Scientist: The target is UPF0235 protein F2811_03260 from Actinomycetota: MAEALIPVRLGPRSSSERVGEVREGRLVVKVSAPPVDGQANAALCVLLAKRLGVPKSRVSVRRGERSRDKLVAVDGLEQSVADFTLGFG

The starting binder is a nanobody, numbered sequentially along its chain: EVQLVESGGGVVQPGGSLRLSCAASGFSISNFVLYWYRQAAGIERELIASISIDDGTQYVDSVKGRFTISRDNSENTMYLQMNSLRAEDTGLYYCAARGFTEAHPNKFHHYWGQGTLVTVSS

A model of the two together, with the target as the first chain:
Amino acid sequence: MAEALIPVRLGPRSSSERVGEVREGRLVVKVSAPPVDGQANAALCVLLAKRLGVPKSRVSVRRGERSRDKLVAVDGLEQSVADFTLGFG
Amino acid sequence: EVQLVESGGGVVQPGGSLRLSCAASGFSISNFVLYWYRQAAGIERELIASISIDDGTQYVDSVKGRFTISRDNSENTMYLQMNSLRAEDTGLYYCAARGFTEAHPNKFHHYWGQGTLVTVSS
């Protein structure tokens, strides 16, 4: 089955939430949630799910659960479509 | 019944403009990521533009600055404004939608239109 893997740089405790641009091979994402007990990771998954048009349950942090630099997995989405939609060039 | 119907294609001179429409029925586009693809004769279908639920847009380099994707959720319609058209832009233009509904959150919906022909010739 298709699975997209998305390298992310997460910015917690932001005044606004957004899916930003790709910088140095990582998608910059800002969330307002603190980096406590997975709250920032959950907010990240919600934002990416909305940007990609997939259910939140298909989006998870594969690596870097406790790091700002994460690998996010999206089940059921082709890598090329994810890359295009998110601006990986 | 779910449908995506493209319109606005036609014959136009190089340097001209066209506005394509993609009207959706049977579902609301507001929770979908929307795409334009094009296909020239003998070539694989190419993804050229996308617009996400938060109105973030992306374009392939060959159309950037000339094409603008947009959506009007109240009209349940997506658009592609094509300016400064070139012979290389000739092809069938398809709209597509990817998303999930609250009624079927585990089902990935992927809808395609039938295509509208754009011909750029002198």

Colleague: Every structure and outcome here is computed, with no experimental confirmation.

Scientist: The first binder mutant has phenylalanine in place of Ser52 and alanine in place of Ile53, both in CDR2. The serine lies against target Arg51 and hydrogen-bonds to its backbone, while the isoleucine contacts target Lys50. How is binding affected?

Colleague: Predicted binding suffers greatly, and no reliable pose emerges. Phenylalanine may crowd a tight space, but shortening the isoleucine could also matter.

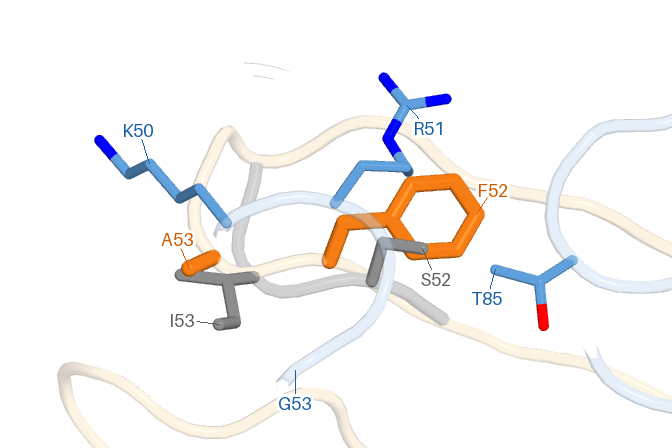
Phenylalanine in place of Ser52 and alanine in place of Ile53 near target Lys50 and Arg51, with old side chains gray, new ones orange and target residues blue. Each close-up shows one of several predicted models, with close polar atoms joined by dashes; only those that persist from model to model count as bonds in the text.

Scientist: Does lysine in place of that Ser52 strengthen binding, together with phenylalanine in place of Tyr59, which grazes target Phe84?

Colleague: No, modelled binding weakens sharply, leaving the pose uncertain. Lysine's positive charge could repel target Arg51, although neither mutation is isolated.

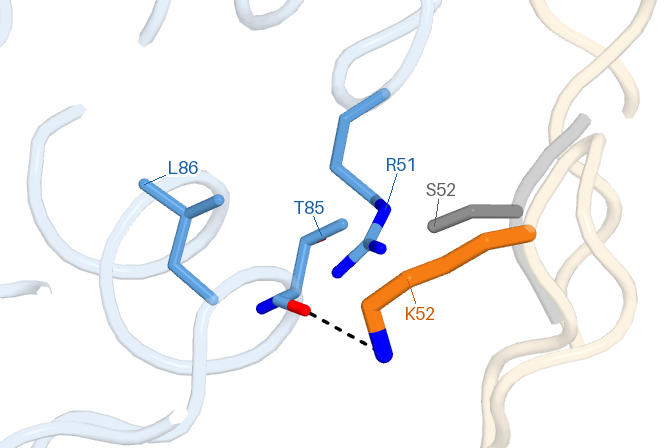
Lysine in place of Ser52, with target Arg51, Thr85 and Leu86.

Scientist: CDR2's Asp54 rests against target Arg51 and forms a salt bridge with it. Would glutamate in its place destabilise the complex?

Colleague: Yes, it likely would. The bridge survives, but the packing and binder Ser52's hydrogen bond disappear. Side-chain length apparently matters even with the charge preserved.

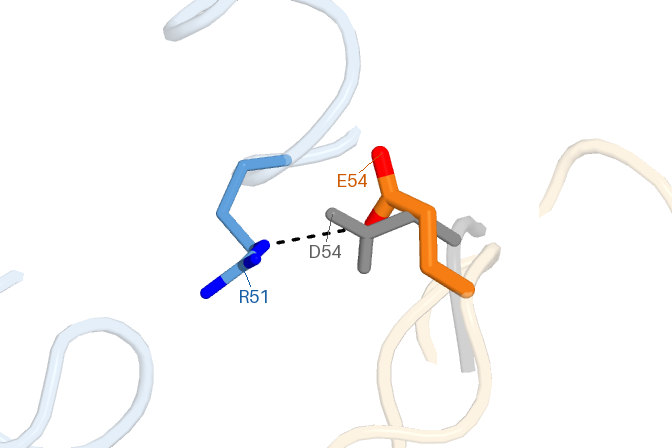
Glutamate in place of Asp54, beside target Arg51.

Scientist: What do you predict for asparagine in place of Val33, a CDR1 residue nestled against target Leu52?

Colleague: Probably weaker engagement. There is no dependable pose, but a polar amide plausibly makes a poor partner for leucine.

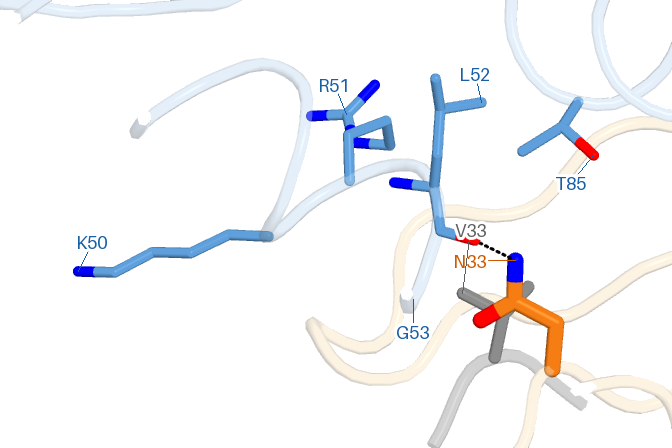
Asparagine in place of Val33, with target Arg51, Leu52 and Gly53.

Scientist: In CDR3, Arg98 forms a salt bridge with target Glu78 and contacts Val81, while Phe108 skims target Gly53, Val54, Gly76 and Leu77. What does leucine in place of each do to the complex?

Colleague: It is predicted to strengthen it, making this the current lead. Leu98 brushes target Leu52, Leu77 and Val81, Leu108 brushes the two glycines, and binder Ile53 eases off target Lys50. That hydrophobic patch may suit leucine better than arginine despite the lost bridge, though either mutation could be responsible.

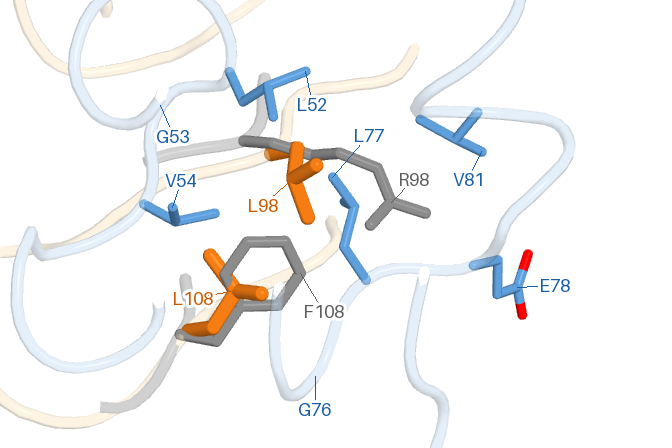
Leucine in place of Arg98 and Phe108, with target Leu52, Leu77, Glu78 and Val81.

Scientist: In CDR2, Ile53 now only grazes target Lys50 and Gly53, and Gln58 lies across target Phe84, Thr85 and Gly87. How do threonine in place of Ile53 and arginine in place of Gln58 affect binding?

Colleague: Computed binding suffers. Thr53 hydrogen-bonds to target Lys50's backbone, and Arg58 keeps glutamine's contacts but approaches target Arg51. Repulsion between the arginines may outweigh the new bond.

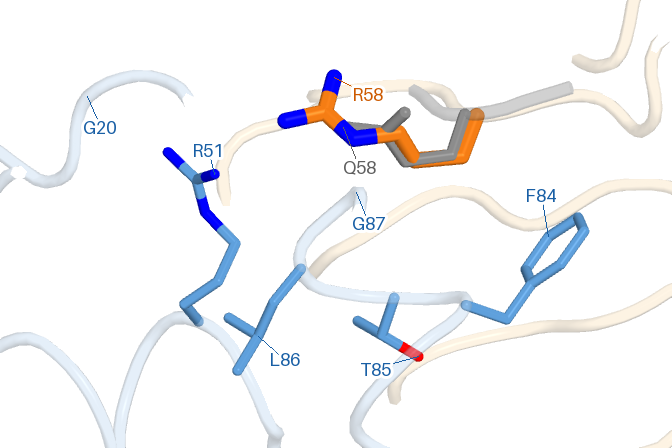
Arginine in place of Gln58, with target Arg51, Phe84, Thr85 and Gly87.

Scientist: Take lysine in place of the salt-bridging Asp54, plus threonine in place of CDR3's Gly99, which lightly touches target Gly53. Does that beat the current lead?

Colleague: No, predicted binding is far weaker, with no trustworthy pose. Reversing the charge facing target Arg51 is a likely cause, and threonine may add crowding.

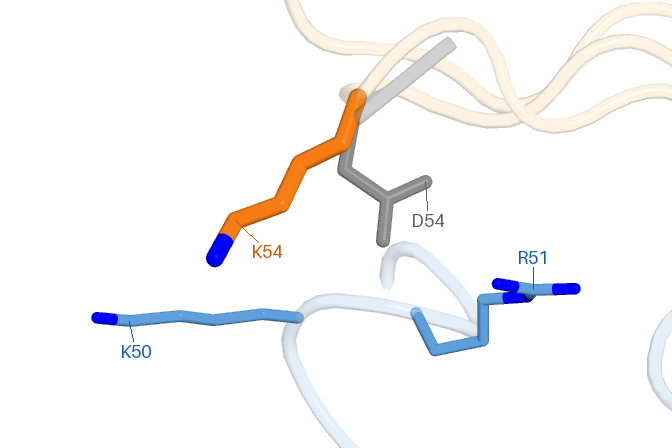
Lysine in place of Asp54, with target Lys50 and Arg51.

Scientist: Gln58 contacts the target around Phe84, and Leu98 brushes the hydrophobic patch. Would tyrosine in place of Gln58 and phenylalanine in place of Leu98 destabilise the complex?

Colleague: Yes, probably severely. The binder's placement becomes uncertain, so I can only suggest that one or both rings are too bulky.

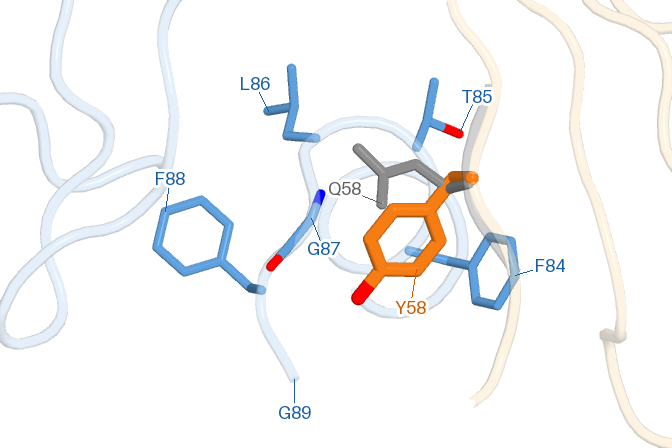
Tyrosine in place of Gln58, overlaid on the earlier design's pose, with target Phe84, Thr85 and Gly87.

Scientist: CDR1's Tyr35 contacts target Val81 and hydrogen-bonds to Thr85, while binder Ser52 still bonds to target Arg51's backbone. What follows from leucine in place of Tyr35 and threonine in place of Ser52?

Colleague: Probably weaker engagement. Leu35 hardly reaches tyrosine's partners, and Thr52 keeps only the packing. Losing hydrogen bonds at both positions may explain it.

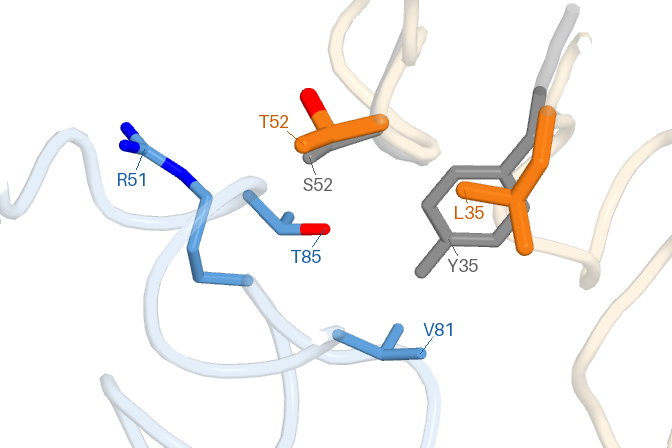
Threonine in place of Ser52 and leucine in place of Tyr35, with target Arg51, Val81 and Thr85.

Scientist: What happens to the complex with glutamine in place of Asp54, target Arg51's partner, and tyrosine in place of Gly99, beside target Gly53?

Colleague: The modelled complex weakens greatly and has no settled pose. Neutral glutamine cannot form the salt bridge, and tyrosine may not fit where glycine does.

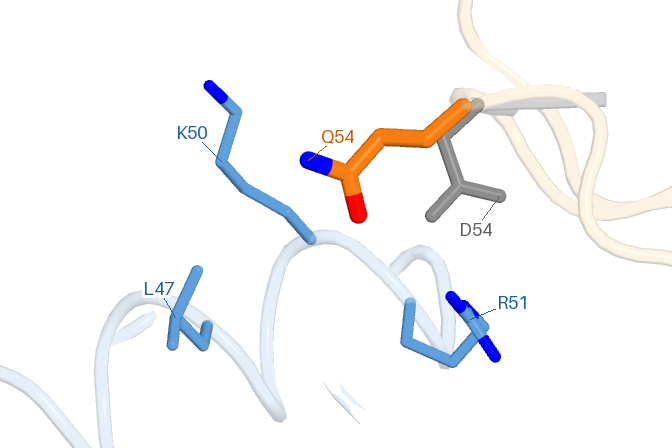
Glutamine in place of Asp54, with target Leu47, Lys50 and Arg51.

Scientist: Binder Gly99 and Leu108 both skim target Gly53, and the leucine also reaches target Gly76. How do serine in place of Gly99 and phenylalanine in place of Leu108 affect binding?

Colleague: Predicted binding is essentially unaltered, so the current lead stays. Ser99 makes no lasting contact. Phe108 lies against target Val54 and Leu77, with a backbone hydrogen bond to Gly76, while binder Pro105 and Asn106 reach target Arg58 and Met1 respectively. The contacts don't explain why nothing is gained.

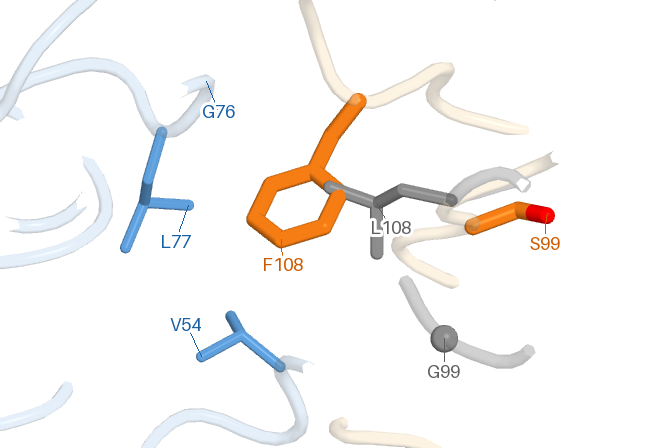
Phenylalanine in place of Leu108 and serine in place of Gly99, with the old binder overlaid on the new pose near target Val54, Gly76 and Leu77.

Scientist: Does tryptophan in place of Val33, against target Leu52, bring stronger binding?

Colleague: No, expected binding falls steeply, without a credible pose. Since asparagine also does poorly, this position seems to need something both compact and nonpolar.

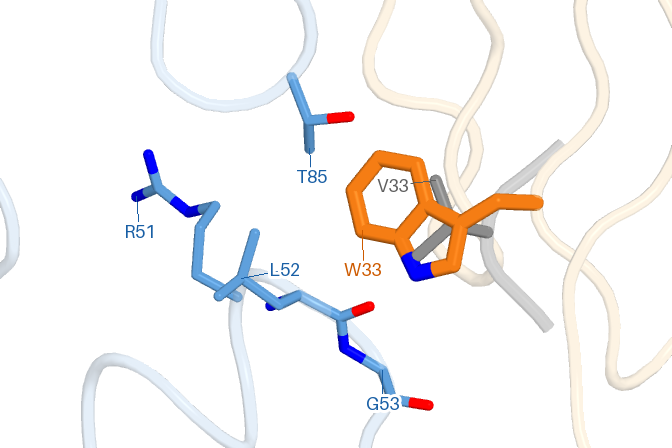
Tryptophan in place of Val33, with target Arg51, Leu52 and Thr85.

Scientist: CDR2's Gly56 has no consistent target contact. Would isoleucine in its place destabilise the complex?

Colleague: No, it is likely much more stable, and this mutant becomes the current lead. Ile56 settles against target Arg51, while binder Ser52 loses its hydrogen bond and both it and Asp54 lose their packing. Covering the hydrocarbon stretch of that arginine may more than compensate.

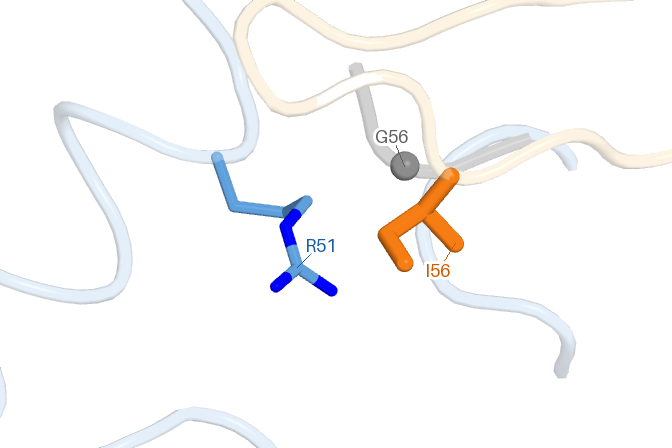
Isoleucine in place of Gly56, beside target Arg51.

Scientist: What do you predict for tyrosine in place of that Ile56, with leucine in place of Gln58, now touching target Phe84 and Thr85?

Colleague: Probably much weaker engagement. Yet Tyr56 still meets target Arg51, Leu58 spans target Phe84 through Gly87, and binder Ile53 gains packing against target Gly53. These contacts don't account for the drop.

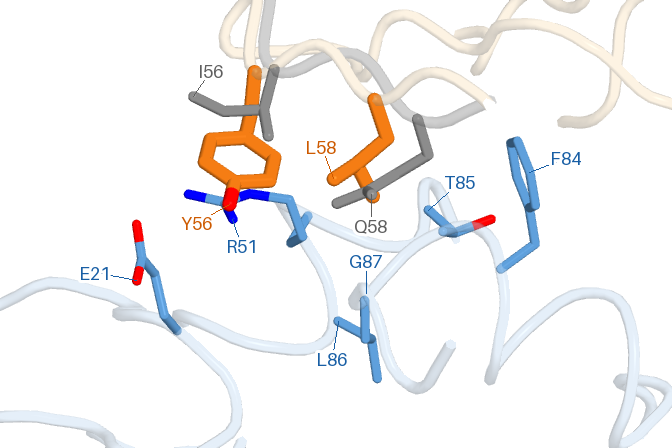
Leucine in place of Gln58 and tyrosine in place of Ile56, with target Arg51, Phe84 and Thr85.

Scientist: Ser52 now just grazes target Arg51, and CDR3's Phe100 covers target Gly53, Val54 and Pro55. What does threonine in place of each do to the complex?

Colleague: It strengthens the predicted complex, and both mutations join the current lead. Thr52 presses against target Arg51, Thr100 keeps only Pro55, and binder Leu108 gains contact with target Arg58. With serine's hydrogen bond already gone, threonine may now add packing at little cost, though its share isn't isolated.

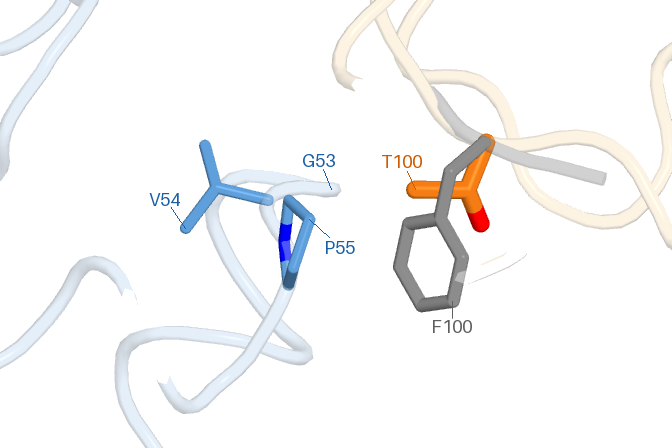
Threonine in place of Phe100, with target Gly53, Val54 and Pro55.

Scientist: In CDR2, Ser50 touches target Phe84, and Ile56 touches target Arg51. How do methionine in place of Ser50 and tyrosine in place of Ile56 affect binding?

Colleague: Modelled binding suffers. Both contacts persist, and Met50 reaches target Thr85 as binder Gln58 loses it. Methionine may displace its neighbour, but Tyr56, shared by two poorer mutants, is also suspect.

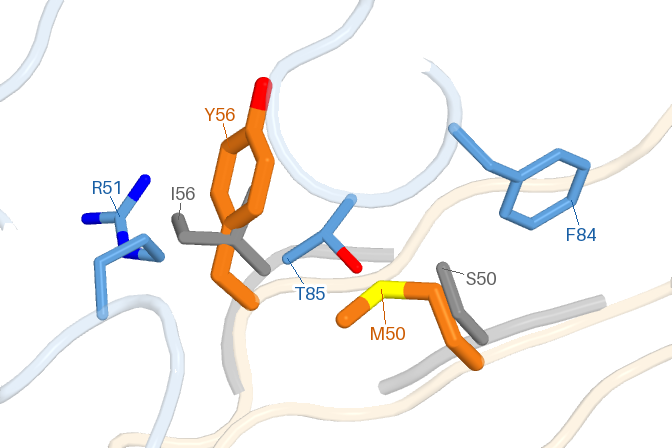
Methionine in place of Ser50 and tyrosine in place of Ile56, with target Arg51, Phe84 and Thr85.

Scientist: In CDR3, Asn106 brushes target Pro55, and Leu108 rests on target Val54, Pro55 and Arg58. Do isoleucine in place of Asn106 and aspartate in place of Leu108 strengthen binding?

Colleague: No, predicted binding weakens. Ile106 finds no steady partner, and Asp108 loses leucine's packing and sits near target Glu78, where like charges probably repel.

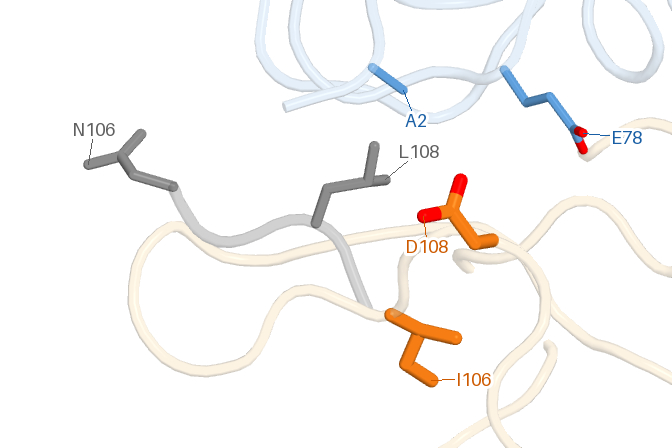
Aspartate in place of Leu108 and isoleucine in place of Asn106, with the old binder overlaid on the new pose near target Ala2 and Glu78.

Scientist: Would aspartate in place of His104 and leucine in place of His110 destabilise the complex? Neither CDR3 histidine consistently touches the target.

Colleague: No, stability likely stays about the same, and neither mutation is kept. Binder Leu98 loses packing against target Leu77, but the new residues also lack lasting contacts, which may explain the tolerance.

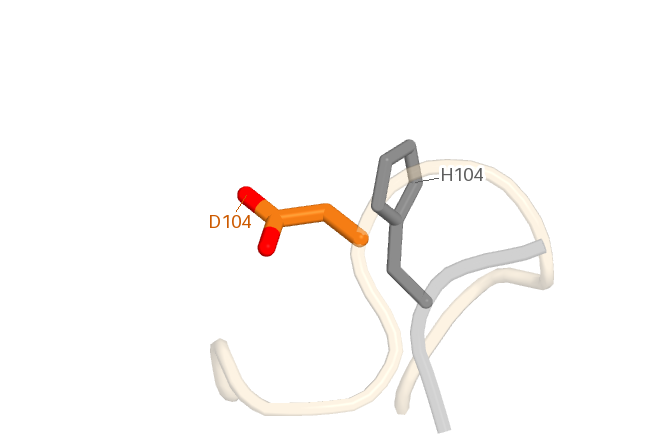
Aspartate in place of His104, with no target residue close enough to draw.

Scientist: Which design ranks best overall?

Colleague: The current lead, predicted to bind far better than the start. It carries Thr52, Ile56, Leu98, Thr100 and Leu108: EVQLVESGGGVVQPGGSLRLSCAASGFSISNFVLYWYRQAAGIERELIASITIDDITQYVDSVKGRFTISRDNSENTMYLQMNSLRAEDTGLYYCAALGTTEAHPNKLHHYWGQGTLVTVSS

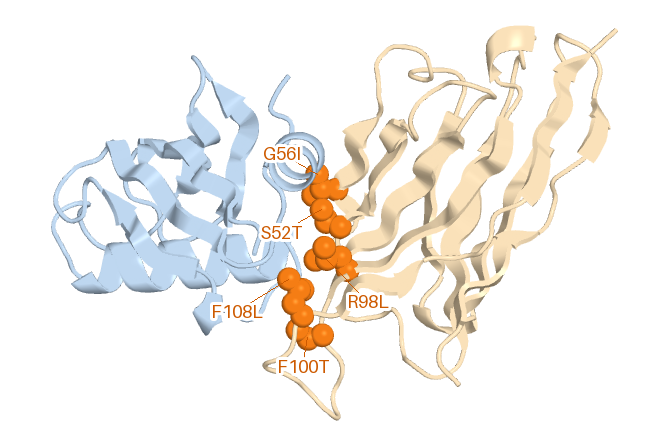
The final complex, with the target pale blue, the binder pale orange and side chains that differ from the start as orange spheres.

Scientist: What does this target want from a binder?

Colleague: The predictions favour surrounding the target's helical Arg51 with a short acid, Asp54, and branched side chains, Ile56 and Thr52. They favour aliphatic partners for its hydrophobic residues: Val33 on target Leu52, Leu98 on target Leu77, and Leu108 on the target loop at Val54 and Pro55, where Thr100 also sits. Along the target's other helix, binder Tyr35 meets Val81 and hydrogen-bonds to Thr85, while framework Leu47 and CDR2's Ser50 and Gln58 cover target Phe84.

They disfavour a polar amide or large ring at binder position 33 and a longer acid at 54. Less certainly, because those mutations come in pairs, they argue against positive charge near target Arg51, an acid at binder position 108, and aromatic rings at 52, 56, 58, 98 or 99.